Target, an acylphosphatase from Methanofollis: MTGVHRIEMGVNGRVQGVGYRSFVAGCAARTGVSGYVRNLPDGTVEIVAEGDAADLATFLDAVEAQDEPVISVEGITISLTEPTGEFTGFDARFGDRKEEIFKRSMLALDLMKEVLKTEENLLAEQKKTNKLLEEILKIRQQ

Starting binder, a nanobody (VHH) numbered sequentially along its chain: QVQLQESGGGLVQAGGSLRLSCAASGNDRPIRVMGWYRQAPGKEREFVAAITIDGITFYADSVKGRFTISRDNAKNTVYLQMNSLKPEDTAVYYCASANRKYWGQGTQVTVSS

Predicted structure:
């Protein structure tokens, strides 16, 4: 097929349970590429896309998600492969709904742990400050 | 503020060669996909070539086999080697990020018959 290219991508980072598949589908809609996106069991995201060279180049740049606050792409692996012509649109493939909800819950717990650790550090600094103020007051009362 | 600066355009006879350069500055991290576009008088801007940070290249059918895109990530620079030039390659050539967010000001290439 003249002018049609195919890329296969592996994406790693904070890319599952954060809306990345829907983000990628948006990128595909804007560029007109066909293919699919899906989560893999190893925590990475697989993307297969077919389209002309210009659209694929734009799509590839966009799926890095640079301006997204929760999505964090840490790496992308890319292979050029022979186009198959098998796609008529772009499919965001979702797995077992219970498994998806569980993964989101585990991410929420991890983020909550980070917040709690930050609060513990702030309380430790406050305690340190209060102790210094107590020492200062003892000096002044003398 | 990312800035892209093209150079290397000019007038050349059909069958000749030119090498365009695009220097990027102001980017905090390497731009993943860089490319070249061109606009001939009275026509819409069209894709010419693109290259990823890993060296994967894409070409428009009209230039495949005659043009070669390359990049030097250490110099933050992308090149377009244009061989076997034809009068229909006459256009303003623009360097851009592949998401088309950043554009250079363009460099004129004129190929005389």
């Amino acid at each position: 097929m003249t002018g049609v290219h195919r890329i296969e991508m592996g994406v790693n980072g904070r890319v599952q349970g954060v809306g990345y598949r829907s983000f990628v589908a948006g990128c595909a809609a804007r560029t007109g590429v066909s293919g699919y996106v899906r989560n893999l069991p190893d925590g990475t995201v697989e993307i297969v896309a077919e389209g002309d060279a210009a659209d694929l180049a734009t799509f590839l740049d966009a799926v890095e998600a640079q301006d997204e606050p929760v999505i964090s792409v840490e790496g992308i692996t890319i292979s050029l492969t022979e186009p198959t012509g098998e796609f008529t649109g772009f499919d965001a493939r979702f797995g077992d709904r219970k498994e998806e909800i569980f993964k989101r819950s585990m991410l929420a717990l991890d983020l909550m742990k980070e917040v709690l650790k930050t609060e513990e550090n702030l309380l430790a600094e406050q305690k340190k400050t209060n102790k210094l103020l107590e020492e200062i007051l003892k000096i002044r009362q003398q | 503020q990312v800035q892209l600066q093209e150079s290397g355009g000019g007038l050349v006879q059909a069958g000749g060669s030119l090498r365009l350069s695009c220097a990027a500055s102001g980017n905090d991290r390497p731009i993943r996909v860089m490319g070249w576009y061109r606009q001939a008088p009275g026509k819409e801007r069209e894709f010419v070539a693109a290259i990823t940070i890993d060296g994967i290249t894409f070409y428009a059918d009209s230039v495949k086999g005659r043009f070669t895109i390359s990049r030097d990530n250490a110099k933050n620079t992308v090149y377009l080697q244009m061989n076997s030039l034809k009068p229909e390659d006459t256009a303003v050539y623009y360097c851009a990020s592949a998401n088309r967010k950043y554009w250079g000001q363009g460099t004129q290439v004129t190929v005389s018959s």

The site centres on a target helix running from Ala53 to Glu64, with the loop residues Gln66 and Asp67 just beyond it and the strand residues Ile7, Ile76, Ile78 and Leu80 alongside. At the start, the binder's Val33, Phe47, Thr52, Ala98 and Asn99 rest on the helix, its Ile56 lies on the strands, and its Arg32 and Phe58 reach both. All structures and changes in binding described here are computed, not measured. Each variant is built on and compared with the parent sequence, meaning the best design up to that point.

The D54E variant, set against the starting sequence, is predicted to be a stronger binder of the target. Position 54 in CDR2 only grazes the target's Ile76 and Ile78, whether it holds Asp or the longer Glu, and the binder's Asn99 loses its packing against the target's Asp61. These contacts do not explain the gain. D54E joins the parent sequence.

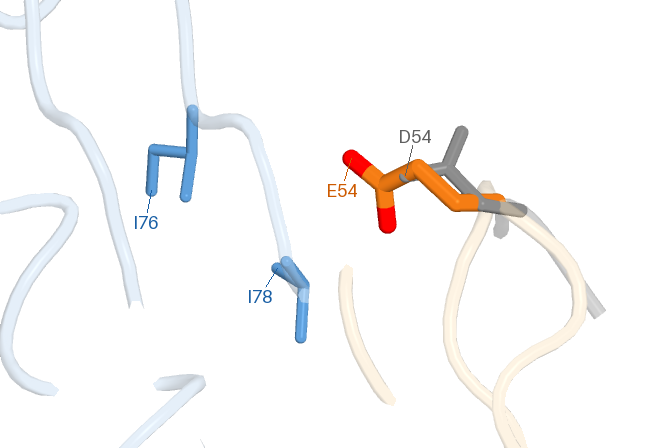
D54E beside the target's Ile76 and Ile78, with the old side chain in gray, the new one in orange and target residues in blue. Throughout, dashed lines are the polar contacts of just the one model drawn; the text counts only contacts that most of the models share.

With R32K, affinity for the target will probably decrease. Arg32 in CDR1 forms a salt bridge with the target's Glu64 and lies against both that residue and Ile76. Lys keeps the charge but retains only the packing on Glu64, and the binder's Phe58 comes away from the target's Leu60. The slimmer side chain seems to cover this patch less well, and Arg stays.

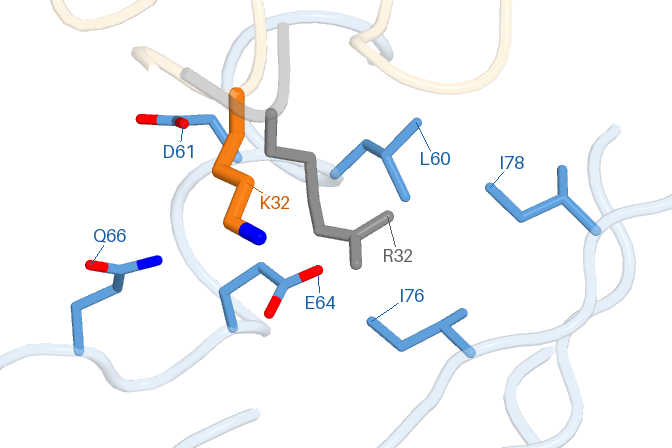
R32K with the target's Leu60, Glu64 and Ile76.

The next model carries F58G+A98V, which appears to impair binding severely. In the parent sequence, Phe58 of CDR2 covers the target's Ile7, Ala53, Ala57 and Leu60, while Ala98 of CDR3 sits on the target's Ala57 and makes a backbone hydrogen bond to its Thr58. The variant cannot be placed reliably on the target. Removing an aromatic ring from a hydrophobic patch is a plausible cause, but the two edits are not separated here, and neither is kept.

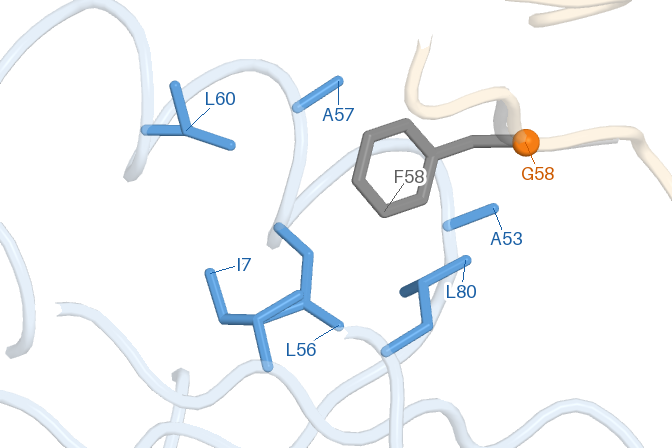
F58G, with the variant laid onto the earlier pose, near the target's Ile7, Ala53, Ala57 and Leu60.

For the A98Q variant, the predicted verdict is an equivalent binder. Gln gives up alanine's contacts with the target's Ala57 and Thr58 and hydrogen-bonds to its Gln66 instead. The binder's Val33 also loses touch with the target's Ala57. The new polar contact may roughly offset the lost fit against the helix. The parent sequence keeps Ala98.

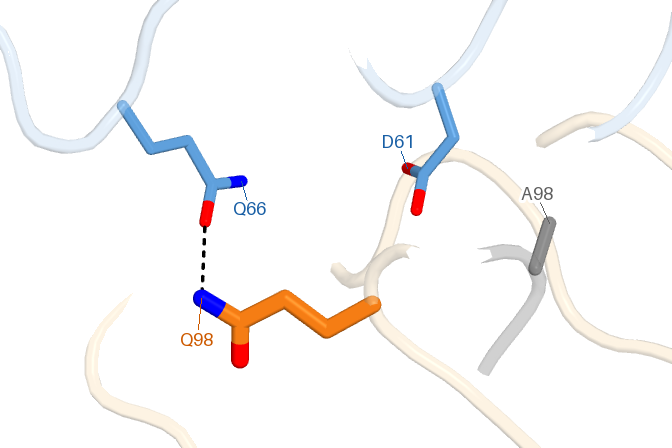
A98Q, with the old binder laid onto the new pose, near the target's Asp61 and Gln66.

The V33R variant shows far poorer predicted binding. Val33 in CDR1 nestles against the target's Ala57, Leu60 and Asp61, and with Arg in its place the modelled complex has no dependable arrangement. A long, charged side chain probably cannot fit where compact valine meets the helix, even with an acidic residue close by. Val33 is retained.

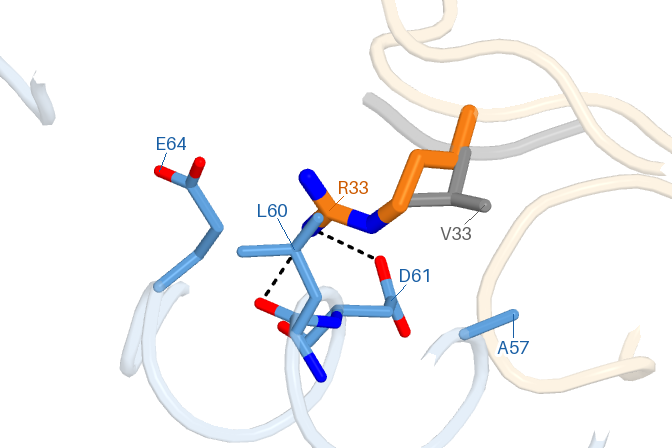
V33R with the target's Ala57, Leu60, Asp61 and Glu64.

Carrying N99S, the binder is expected to bind better than the parent sequence. Like Asn, Ser at this CDR3 position hydrogen-bonds to the target's Asp61 through both backbone and side chain, and it also packs against that residue. Elsewhere, the binder's Val33 gains a backbone hydrogen bond to Asp61, and its Lys101 gains a salt bridge with the target's Asp67. The shorter side chain may let the loops settle closer to the helix. N99S is carried forward alongside D54E.

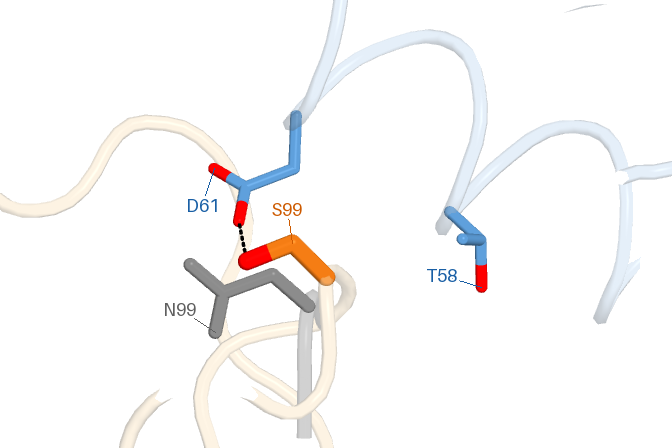
N99S with the target's Thr58 and Asp61.

The S99T variant, set against this new parent sequence, is an equivalent binder by prediction. Thr preserves the hydroxyl and all of serine's interactions with the target's Asp61. It adds packing on the target's Ala62, and the binder's Ala98 picks up a backbone hydrogen bond to Asp61. The extra methyl group seems to be tolerated without any net benefit, so Ser stays.

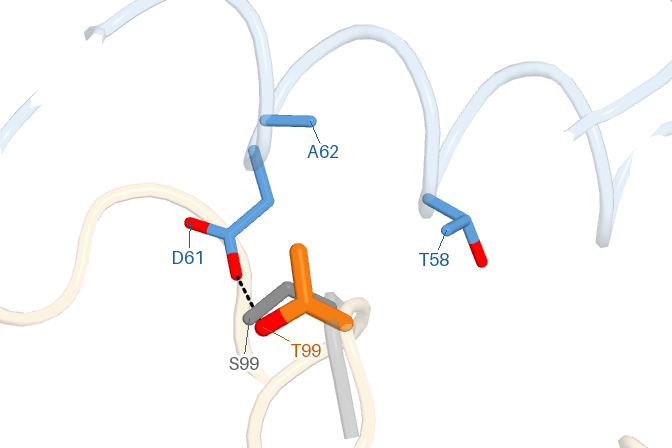
S99T with the target's Thr58, Asp61 and Ala62.

With S99G, affinity will probably fall. Gly keeps the backbone hydrogen bond to the target's Asp61, but has no side chain to supply serine's other hydrogen bond or its packing. This suggests that the side chain itself contributes, although glycine may also make the loop more flexible. The edit is dropped.

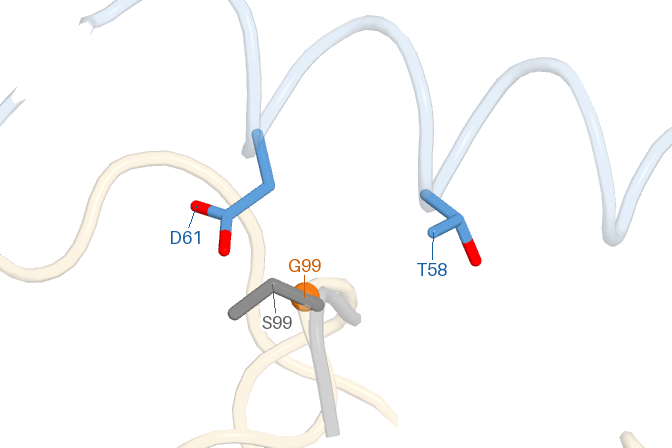
S99G with the target's Thr58 and Asp61.

Modelled next is T52K, and it appears to weaken binding greatly. Thr52 in CDR2 makes only glancing contact with the target's Leu60 in the parent sequence, yet the Lys variant yields no trustworthy binding geometry. A lightly touching residue can still have little room around it, and a long, charged chain beside this leucine may disrupt the fit. Thr52 remains.

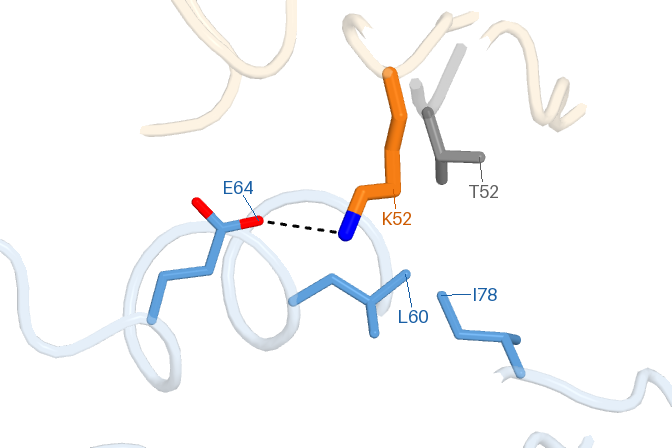
T52K with the target's Leu60, Glu64 and Ile78.

For the S99K variant, the computed verdict is a badly impaired binder. Lys still leans on the target's Asp61, but the backbone and side-chain hydrogen bonds are gone, and no salt bridge replaces them. The aspartate apparently needs a short donor in the right place more than an opposite charge nearby. Ser99 is kept.

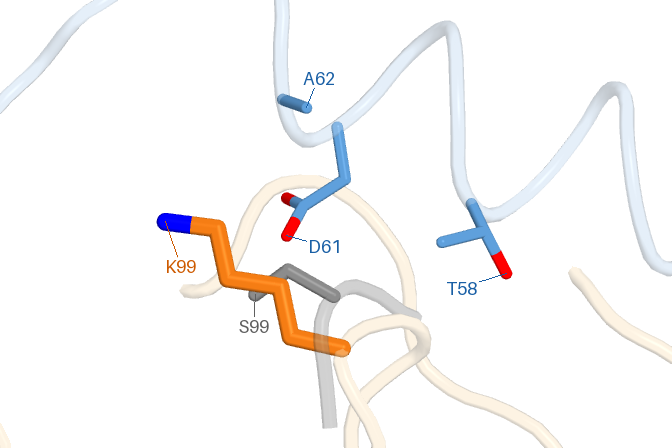
S99K with the target's Thr58, Asp61 and Ala62.

The K101R variant shows essentially unchanged binding in the prediction. Lys101 in CDR3 forms a salt bridge with Asp67 on the target's loop, and Arg does the same. Either long, positively charged side chain seems able to serve here. The parent sequence keeps Lys.

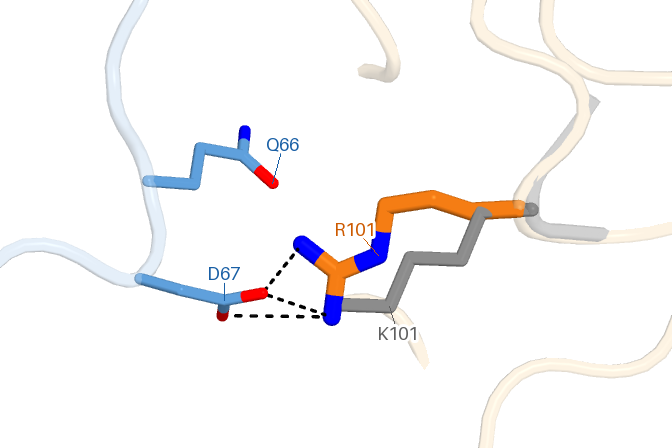
K101R with the target's Gln66 and Asp67.

Carrying A98L, the binder is predicted to bind worse than the parent sequence. Ala98 packs against the target's Ala57 and Asp61, with its backbone bonded to the target's Thr58. Leu replaces all of this with a backbone hydrogen bond to Asp61, and the neighbouring binder residue Ser99 stops packing on that aspartate. The larger side chain likely displaces CDR3, without the compensating polar contact that Gln finds. It is not adopted.

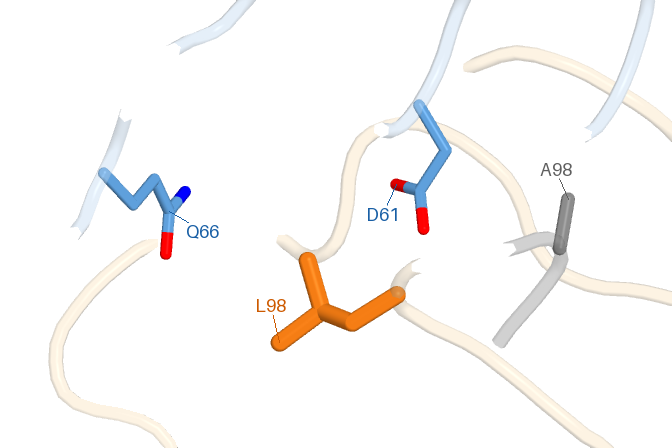
A98L, with the old binder laid onto the new pose, near the target's Asp61 and Gln66.

The A98N+S99N variant, compared with the parent sequence, is a weaker binder in the model. Asn98 trades alanine's helix contacts for a hydrogen bond to the target's Gln66. Asn99 keeps the backbone bond to the target's Asp61 and touches its Ala62, but loses the side-chain bond and packing with Asp61. The binder's Val33 also loses its Ala57 contact and its backbone bond to Asp61. S99N reverses an earlier gain, so the decline cannot be assigned to A98N alone. Neither edit is kept.

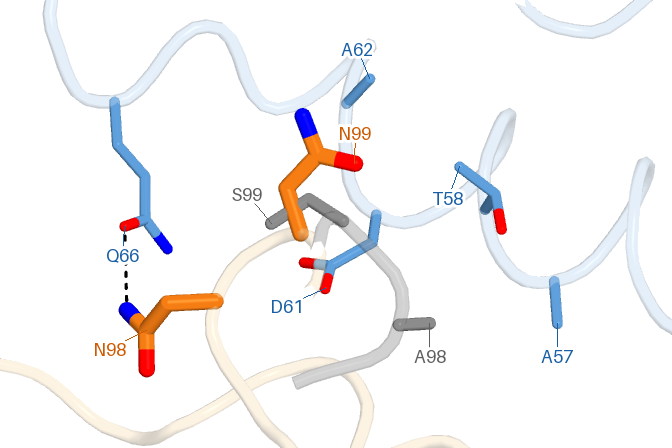
A98N+S99N with the target's Ala57, Thr58, Asp61, Ala62 and Gln66.

With A98V alone, affinity will probably decrease. Val packs on the target's Ala57 and Thr58, but loses the backbone hydrogen bond to Thr58 and the contact with Asp61. The salt bridge from the binder's Lys101 to the target's Asp67 also disappears. Even this modest branching may shift the loop, and Ala stays. The loss is smaller than for F58G+A98V, which hints that removing Phe58 is costly too, although the parent sequences differ.

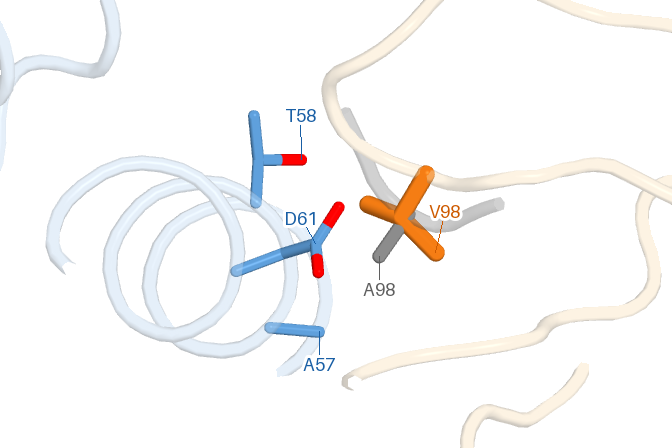
A98V with the target's Ala57, Thr58 and Asp61.

The edit modelled in this case is A98S, and it appears to impair binding sharply. Ser retains the packing on the target's Ala57 and the backbone bond to its Thr58, but no longer packs on Asp61. The binder's Val33 again loses its Ala57 contact and its backbone bond to Asp61. A hydroxyl with no partner may be costly in this close fit, though the contacts do not fully explain so large a drop. The edit is discarded.

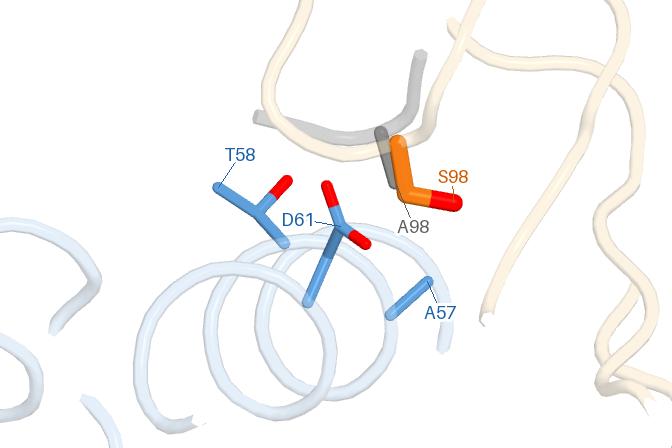
A98S with the target's Ala57, Thr58 and Asp61.

For the I56F+A98V variant, the predicted verdict is a greatly impaired binder. Ile56 in CDR2 lies on the target's Ile78 and Leu80, and Phe keeps these contacts while also reaching Ile7. Val98 sits as it does on its own. The binder's Arg32 gains contact with the target's Leu60, while its Val33 and Ser99 lose packing on the target's Ala57 and Asp61, respectively. The pair fares worse than A98V alone, so the ring probably adds a penalty in this combination despite touching more of the target. Both edits are left out.

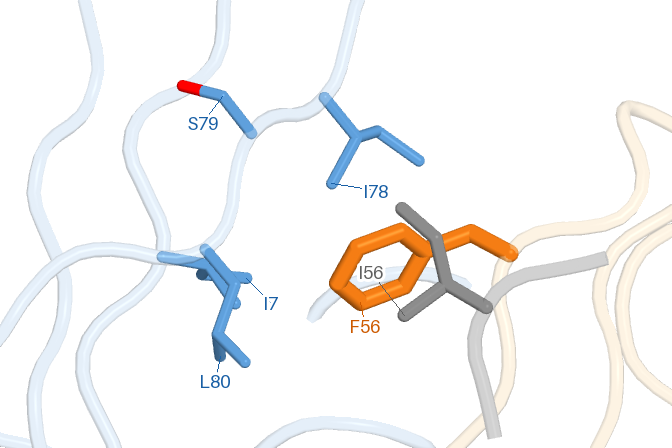
I56F with the target's Ile7, Ile78 and Leu80.

The K101Y variant shows much poorer computed binding. Tyr cannot form lysine's salt bridge with the target's Asp67 and finds no lasting contact of its own, while the binder's Ser99 loses its packing on the target's Asp61. Since Arg is tolerated here, positive charge is likely what this position needs. Lys101 stays.

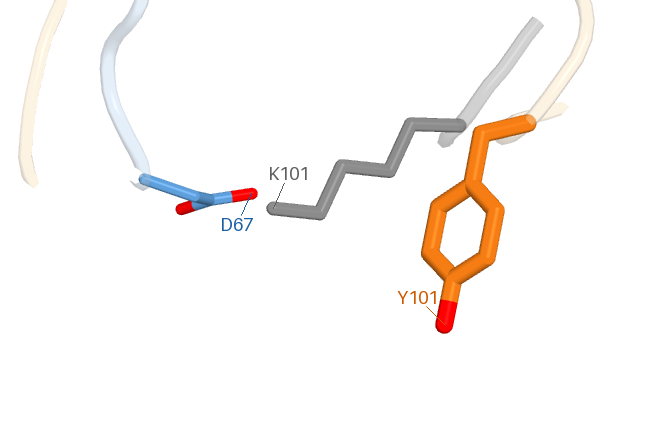
K101Y with the target's Asp67.

Carrying R32Y+I53L, the binder is expected to bind better than the parent sequence. Tyr32 gives up the salt bridge with the target's Glu64 but still packs on Glu64 and Ile76, and extends onto Leu60. Binder position 53 in CDR2 has no persistent target contact as either Ile or Leu. Elsewhere, the binder's Arg29 packs on the target's Gln66, its Pro30 makes a backbone hydrogen bond to the same residue, and its Phe58 gains contact with the target's Leu80. A broad ring plausibly suits the patch that Lys covers poorly, but neither edit is tested alone, so the credit is shared. Both are kept.

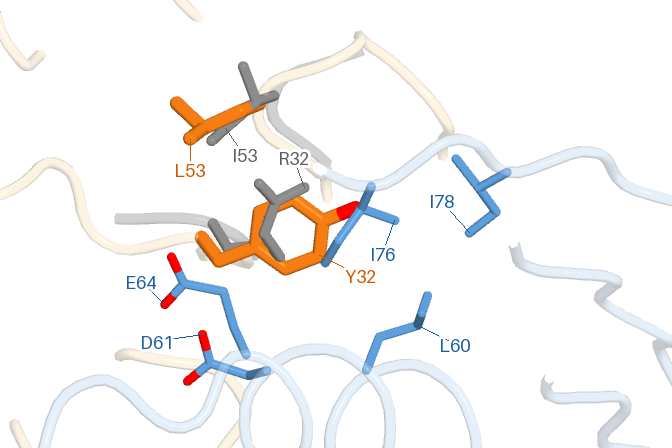
R32Y+I53L with the target's Leu60, Glu64 and Ile76.

The best design overall is R32Y+I53L+D54E+N99S. It is predicted to bind far better than the starting nanobody, with a confidently modelled interface in which the binder's Arg29 now supplies a salt bridge to the target's Glu64.

Final sequence: QVQLQESGGGLVQAGGSLRLSCAASGNDRPIYVMGWYRQAPGKEREFVAAITLEGITFYADSVKGRFTISRDNAKNTVYLQMNSLKPEDTAVYYCASASRKYWGQGTQVTVSS

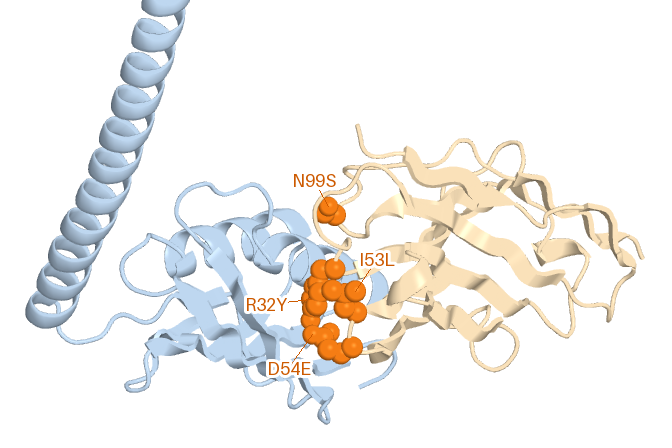
The final complex, with the target in pale blue, the binder in pale orange and the side chains that differ from the start as orange spheres.

For this target, the predictions favor hydrophobic coverage of the helix and adjoining strands, with precise polar contacts at the target's Asp61 and Asp67. On the binder, compact Val33 sits on the helix, Phe47 covers its start, Ile56 lies on the strands and Phe58 spans the two surfaces. Position 32 appears to want a broad side chain that reaches the target's Ile76, either Arg or, in company with Leu53, Tyr. Glu is favored over Asp at binder position 54, for reasons the contacts do not reveal.

In CDR3, the predictions favor Ala at 98 (with Gln comparable in an earlier parent sequence), a small hydroxyl residue such as Ser or Thr at 99 to engage the target's Asp61, and Lys or Arg at 101 to pair with its Asp67. They argue against Lys at 32, long cationic side chains at 33, 52 or 99, Gly at 99, Leu, Val or Ser at 98, and Tyr at 101. Removing the ring at 58 or adding one at 56 also looks unfavorable, although each is seen only together with A98V.